User: The target is phospholipase D from Arcobacter, and the binder is a 64-residue minibinder.

Target sequence: MSKIFLVLFLLFSSSFASSKIYFLPKDAKIASEKIVLLIDNAKSSIDISMYNLSYNKLIDSLKRASKRGVIISLYLDKSKFKKSDKINNLVKNNGIKYKVLEKKNHLKLALFDKSIAVFGSANWTKESFGDNLEIIYMTDEHKDINQINEIFNSLEKNY

Starting design: DDDDFDDDDFDDPEEMAYAKRLLRRVGPDIFDFLVVRGFTLKEIIAQAEAYLAAADDDDRRRRR

Here is the predicted structure of the unmutated complex.
């Protein structure tokens, strides 16, 4: 396909929303790479509700985003926050906004620039990506994004 | 100790760095298209290169 037809195809296709499912551990490499791409290209905001967060490549990308001035808001599980030096170091030493929820927070949900969402069964841990059977869903479908924005509003206001 | 094993997760960290540089240049609509869909990293790179080359070609024509 010529470069001109490829570019025209990309322009037409970019107006349509899409979604993709990743099955772990088979898709662990590309799923983690795409999450790093989403974090490193974020311009304004990253909202994350995460039960367990210890995967260094994802943590390192969040630190980079904060240094760029991206507003990162984490919603954390109380018991994991108490026990995890990694989570505490991340939020206390890197200018990241966080809220420790009173209700058990078992979500694995991220929203990038209010426009692309990633969620599923996988904690952001090396074990969840490499050892467990997990699904990760990635989408920019406006209907889903609207519902996910409302979830984050509720986590902030009601929990 | 938990930092030492991140290199095991990537086949080619230079390829990731290159993809990031390209994706910063394509703008948000092309970024969303390339990343949210089921493209591999190599496919993302190839499509971003083709997009940017076409944009550069247009710039050269306008200078004539």
């Amino acid at each position: 396909m010529s470069k001109i037809f490829l570019v025209l195809f990309l322009l037409f296709s970019s107006s349509f929303a899409s979604s993709k499912i990743y099955f772990l551990p088979k898709d662990a490499k590309i799923a983690s790479e795409k999450i790093v791409l989403l974090i490193d290209n974020a311009k304004s905001s990253i909202d994350i509700s995460m039960y367990n967060l210890s995967y260094n490549k994802l943590i390192d990308s969040l630190k980079r985003a904060s240094k760029r001035g991206v507003i990162i808001s984490l919603y954390l599980d109380k018991s994991k926050f108490k026990k995890s030096d990694k989570i505490n170091n991340l939020v206390k030493n890197n200018g990241i906004k966080y809220k420790v929820l009173e209700k058990k927070n078992h979500l694995k949900l991220a929203l990038f620039d209010k426009s692309i969402a990633v969620f599923g069964s996988a904690n952001w841990t090396k074990e969840s990506f490499g050892d467990n059977l997990e699904i990760i869903y990635m989408t920019d479908e406006h209907k889903d994004i609207n519902q996910i924005n409302e979830i984050f509003n509720s986590l902030e206001k009601n929990y | 100790d938990d930092d030492d094993f991140d290199d095991d997760d990537f086949d080619d960290p230079e390829e990731m760095a290159y993809a990031k540089r390209l994706l910063r240049r394509v703008g948000p609509d092309i970024f969303d298209f390339l990343v949210v869909r089921g493209f591999t990293l190599k496919e993302i790179i190839a499509q971003a290169e083709a997009y940017l080359a076409a944009a550069d070609d247009d710039d050269r024509r306008r200078r004539r």

How does this design sit on the target?

Advisor: All structures and binding effects here are computed, not measured. The binder's first helix lays M16 against target E33, V36 and L37, with L23 also on target L37. From the second helix, F31 and V35 meet target L38, while I30 and F33 cover target L10. The following loop hydrogen-bonds to target K34, and the third helix rests on target L6 and V7. This is our first baseline, the best design so far, against which each new one is compared.

User: What happens with D11→W and I44→W?

Advisor: They bring a large predicted loss. In the baseline, binder loop residue D11 lies against target K29, and I44 in the third helix grazes target K34 and L37. With both tryptophans, the binder cannot be placed reliably. Their bulk may be hard to accommodate, but neither can be singled out. The baseline stays.

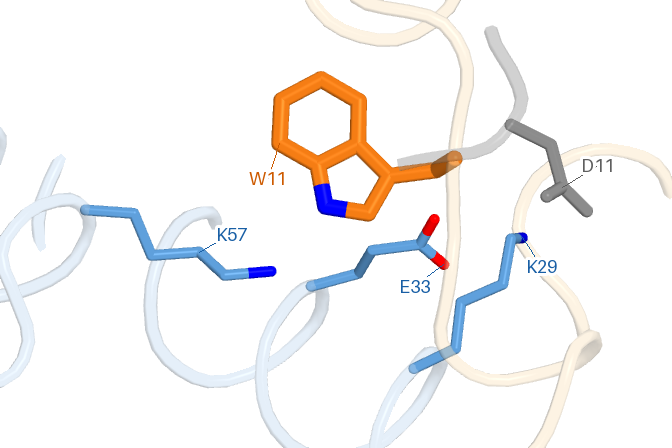
D11→W is overlaid on the earlier pose near target K29, E33 and K57, with the old side chain gray, the new one orange and target residues blue. Throughout, dashed lines are the polar contacts of just the one model drawn; the text follows the consensus of the predictions, so the two can differ.

User: What about D12→R and K20→T?

Advisor: The pair gives a large predicted gain. Binder loop residue D12 has no stable partner, whereas R12 forms a salt bridge with target E33. In the first helix, T20 still touches target D40, giving up lysine's salt bridge there but also removing a positive charge near target R64. Better charge matching is a plausible reason, though either edit could account for it. Both enter the baseline.

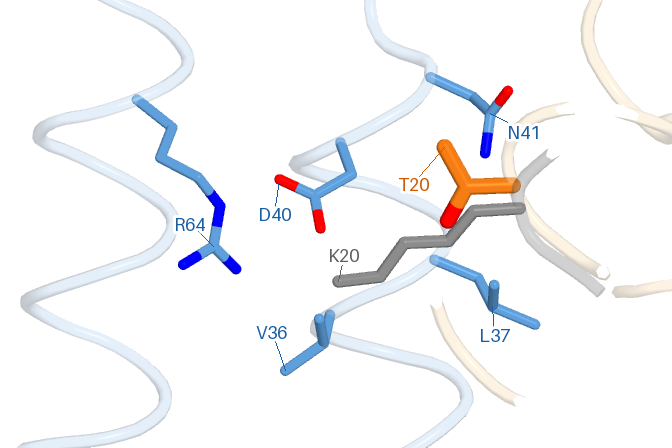
K20→T is shown with target L37, D40, N41 and R64.

User: How do F33→Y and V35→M fare?

Advisor: Together they make a predicted gain. Both sit in the binder's second helix. Y33 meets target L10, S13 and S14, just as phenylalanine does. M35 keeps the backbone hydrogen bond to target K34 and spreads its packing from target L38 to K34 and L37. The longer, flexible side chain may fill this largely nonpolar patch better, although its effect is not isolated. This design becomes the baseline.

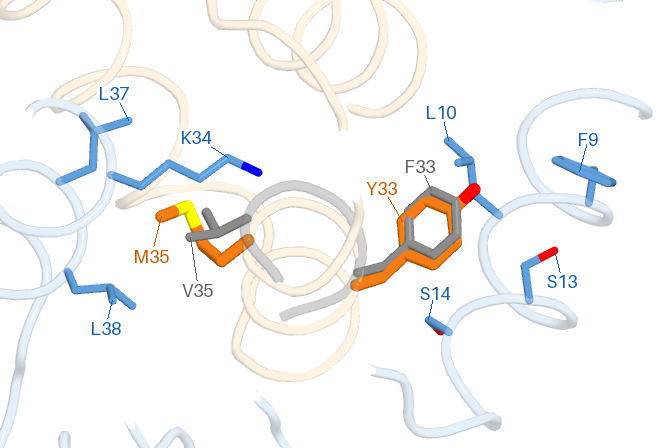
V35→M and F33→Y appear beside target L10, S13, S14, K34, L37 and L38.

User: And L23→K with G38→F?

Advisor: A large loss is predicted, so neither is kept. Binder L23 ordinarily rests on target L37, and loop residue G38 only brushes target K20 and K34. The edited binder has no dependable placement. A charge against leucine could be costly, as could replacing a flexible glycine with a bulky ring.

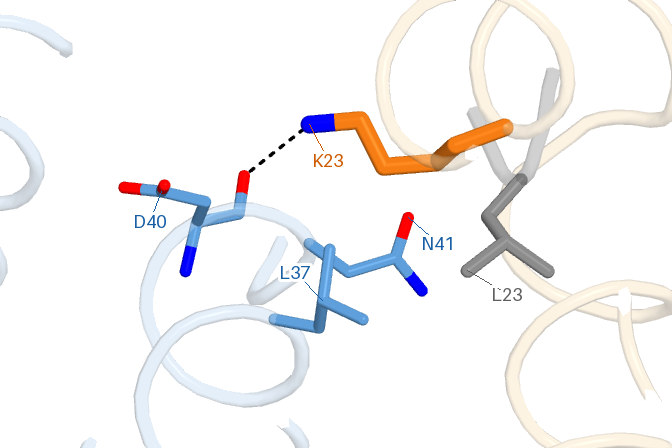
L23→K is drawn with target L37, D40 and N41.

User: What do I30→L and R37→S do?

Advisor: Predicted binding is about unchanged. In the second helix, L30 loses isoleucine's contact with target L10. In the loop, S37 gives up arginine's contacts with target F16 and S18, but keeps the backbone hydrogen bond to target K34 and adds another to target Y22. These shifts may offset each other. The baseline holds.

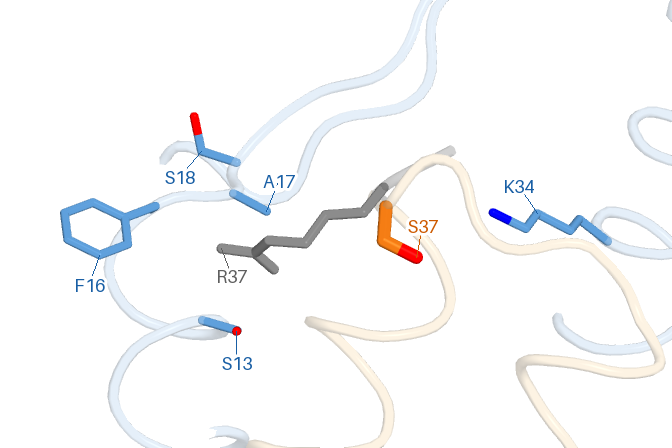
R37→S is shown among target S13, F16, S18 and K34.

User: What follows from M16→R and Y33→S?

Advisor: The result is a predicted loss. Binder R16 retains methionine's contact with target V36, but loses target E33 and L37 and brings a positive charge near target R64. Binder S33 reaches only target S14, no longer L10 or S13. Reduced packing and charge repulsion could both contribute, and the edits are dropped.

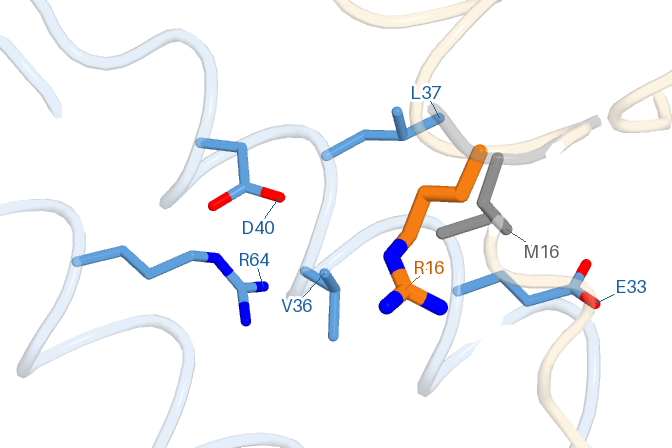
M16→R appears with target E33, V36, L37 and R64.

User: How about D8→N, F10→N, A50→D and R61→H?

Advisor: The prediction stays about level. Binder N10 hydrogen-bonds to target Y55 and lies against K57, which phenylalanine only skims. In the third helix, D50 touches target L6 as alanine does, while binder positions 8 and 61 remain without lasting partners. Binder D11 loses a salt bridge to target K29, perhaps cancelling any benefit. Nothing is carried forward.

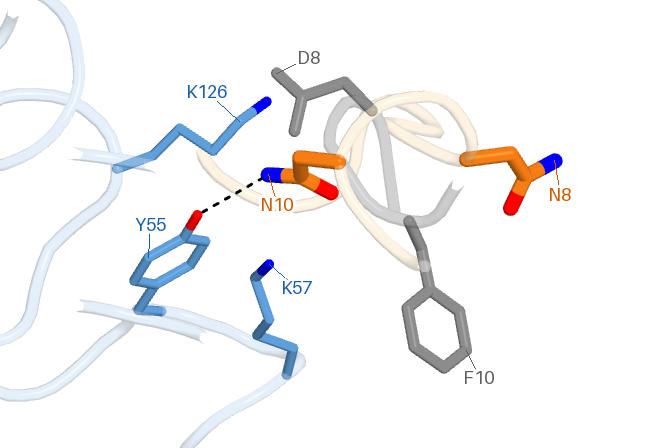
F10→N and D8→N are drawn near target Y55, K57 and K126.

User: What about R12→M and R61→E?

Advisor: Neither gain nor loss is predicted. In the current baseline, binder R12 sits near the similarly charged target K29. Methionine removes that pairing but finds no stable contact, and binder position 61 stays unengaged. Arginine at 12 therefore looks dispensable here, though the baseline retains it.

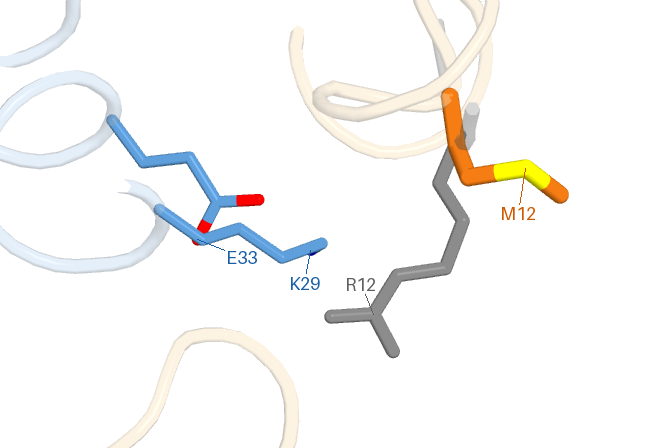
R12→M is shown beside target K29 and E33.

User: And R12→E with D29→N?

Advisor: This design is predicted to be roughly neutral. Binder E12 could in principle pair with target K29, but no persistent contact forms. In the second helix, N29 grazes target S14 just as aspartate does. The baseline is unchanged.

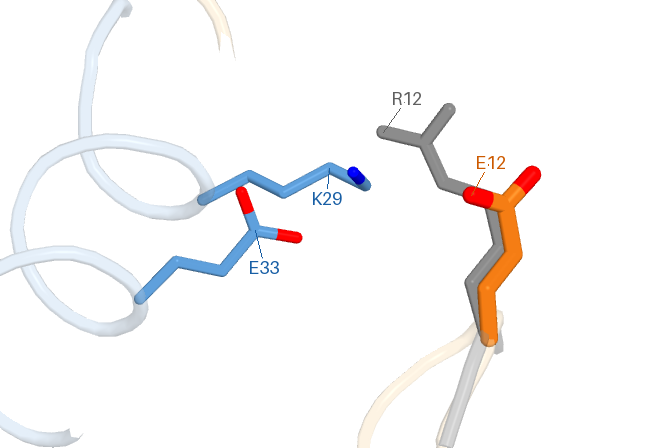
R12→E appears next to target K29 and E33.

User: What happens with I30→L and L41→A?

Advisor: They produce a predicted loss and are set aside. Binder L30 only skims target L10, where isoleucine sits snugly. In the third helix, A41 loses leucine's light touch on target I30, E33 and L37. Binder R37 also loses its backbone hydrogen bond to target K34. Since I30→L is tolerated alongside R37→S, suspicion falls on L41→A, but that edit is never seen alone.

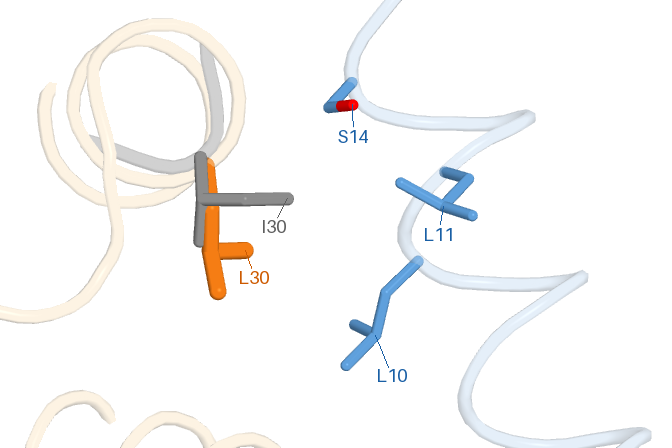
I30→L is drawn with target L10, L11 and S14.

User: How do Y33→N and M35→D fare?

Advisor: The predicted loss is large. In the baseline, binder Y33 covers target L10, S13 and S14, and M35 lies across target K34, L37 and L38. With both replaced, no trustworthy bound arrangement emerges. Short polar side chains probably suit these leucines poorly, especially aspartate, whose charge is costly to bury. The baseline stands.

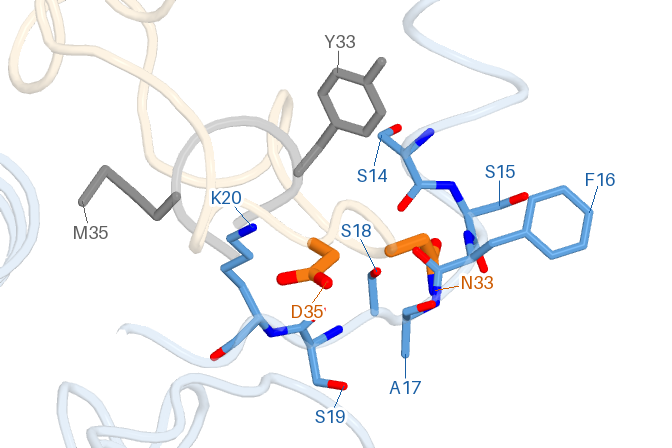
Y33→N and M35→D are overlaid on the earlier pose, beside target residues S14 through K20.

User: What do D8→A and R12→E do?

Advisor: They leave predicted binding much the same. Binder position 8 has no regular partner before or after, and E12 removes the positive charge near target K29 without forming a contact. Binder D11 loses its salt bridge to that lysine. This loop seems tolerant of charge changes, and neither edit is adopted.

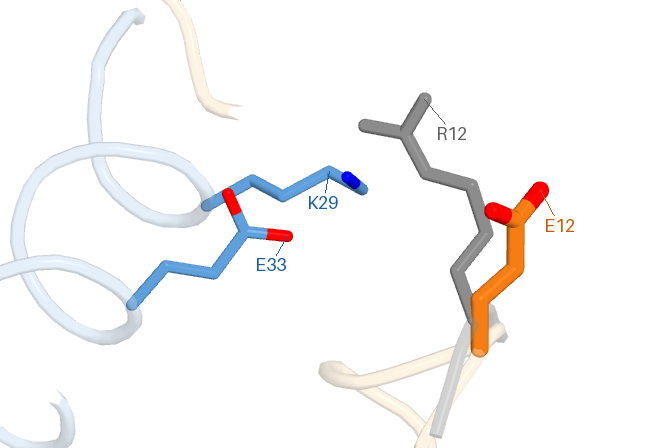
R12→E is shown with target K29 and E33.

User: How about D8→N and D29→Q?

Advisor: No appreciable change is predicted. Binder N8 remains unengaged, while the longer Q29 turns a glancing contact with target S14 into packing and a hydrogen bond. Such a bond may earn little because it replaces bonds to water. The baseline stays.

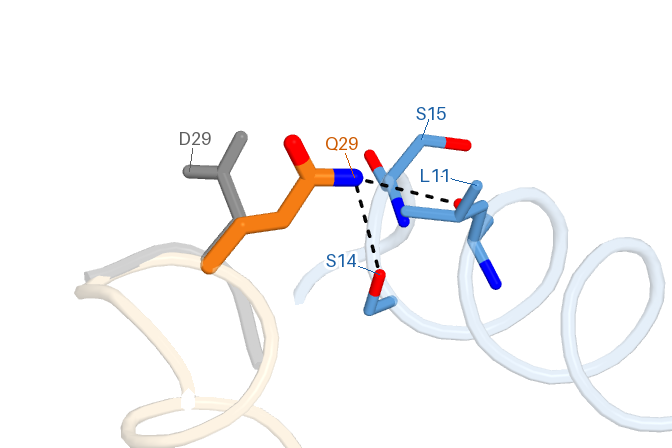
D29→Q appears beside target L11, S14 and S15.

User: What follows from D9→E, F39→Y, Y51→H and A54→Y?

Advisor: The prediction is about even with the baseline, which remains in place. In the binder's loops, E9 picks up a faint contact with target K57, and Y39 preserves the backbone hydrogen bond to target K34. In the third helix, H51 loosens tyrosine's contact with target V7 and L10, and Y54 keeps target V7 but loses K3. Binder Q47 now meets target L6, which may compensate.

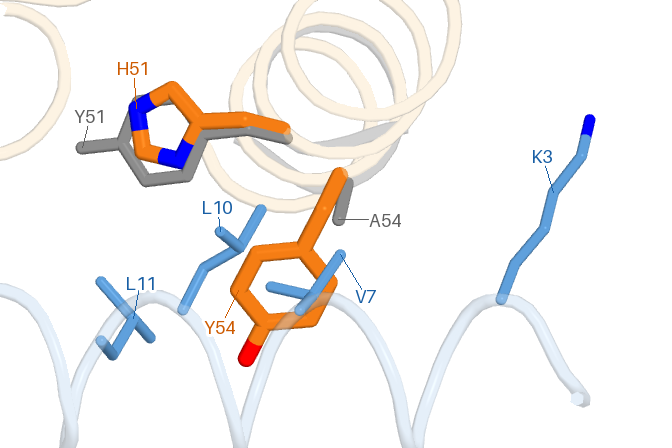
Y51→H and A54→Y are drawn with target K3, V7, L10 and L11.

User: And M16→L, R24→A, D32→S and A54→V?

Advisor: This combination yields a predicted gain. Binder L16 preserves methionine's contacts with target E33, V36 and L37. A24 gives up hydrogen bonds to target D40 and N41 but removes a positive charge near target R68. S32 stays against target I116 and hydrogen-bonds to target D140, where aspartate puts acid beside acid. V54 adds target I4 to alanine's contacts with K3 and V7. Less repulsion and fuller packing are likely reasons, but the credit cannot be divided. All four edits join the baseline.

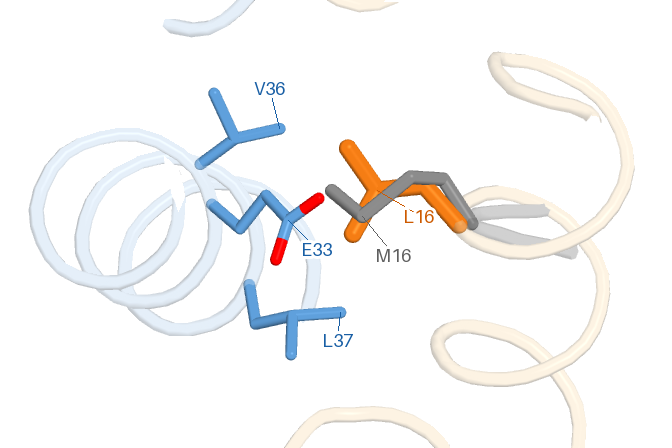
M16→L is shown against target E33, V36 and L37.

User: What about L16→F and L23→V?

Advisor: A loss is predicted, and neither edit is kept. Binder F16 touches the same target residues as leucine, but the shorter V23 hardly reaches target L37. Between them, binder T20 loses its contacts with target D40 and N41. A larger side chain at one site and a smaller one at the other may unseat the first helix.

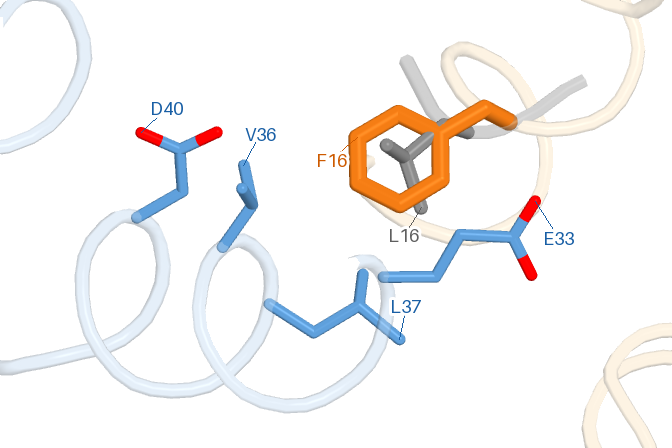
L16→F appears with target E33, V36, L37 and D40.

User: Which design is best overall?

Advisor: It is the one carrying D12→R, M16→L, K20→T, R24→A, D32→S, F33→Y, V35→M and A54→V. It shows a large predicted gain over the start, with a confidently modelled interface.

Final design: DDDDFDDDDFDRPEELAYATRLLARVGPDIFSYLMVRGFTLKEIIAQAEAYLAVADDDDRRRRR

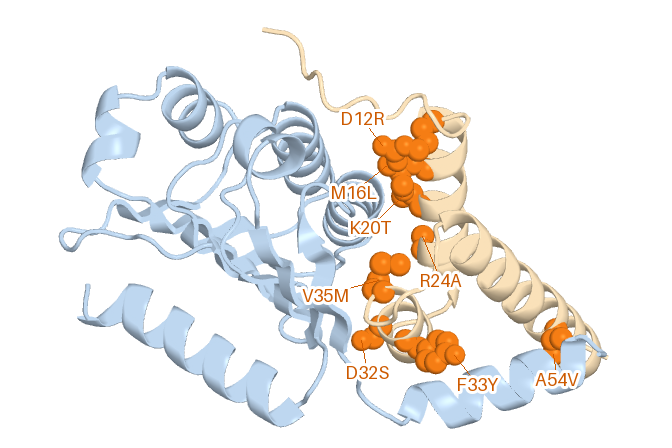
The whole final complex shows the target in pale blue and the binder in pale orange, with side chains that differ from the start as orange spheres.

User: What does this target want from a binder?

Advisor: The predictions favor nonpolar cover for two helical patches. Around target V36, L37 and L38, that means leucine or methionine at binder position 16, leucine at 23, the untested phenylalanine at 31 and methionine at 35. Along target K3 to S14, it means isoleucine at binder position 30, an aromatic ring at 33 and a nonpolar residue such as valine at 54. Backbone hydrogen bonds link binder positions 35, 37 and 39 to target K34.

Around these patches, the favored designs have small neutral residues at binder positions 20, 24 and 32, avoiding like charges near target R64, R68 and D140. Binder positions 8, 12, 29 and 61 appear tolerant, and extra hydrogen bonds alone promise no gain.

The predictions disfavor designs that put charged or small polar residues at binder positions 16, 23, 33 or 35, shorten the leucines at 23 or 41, or add bulky rings at 11, 38 or 44. Because the edits come in groups, each single-position preference remains an inference.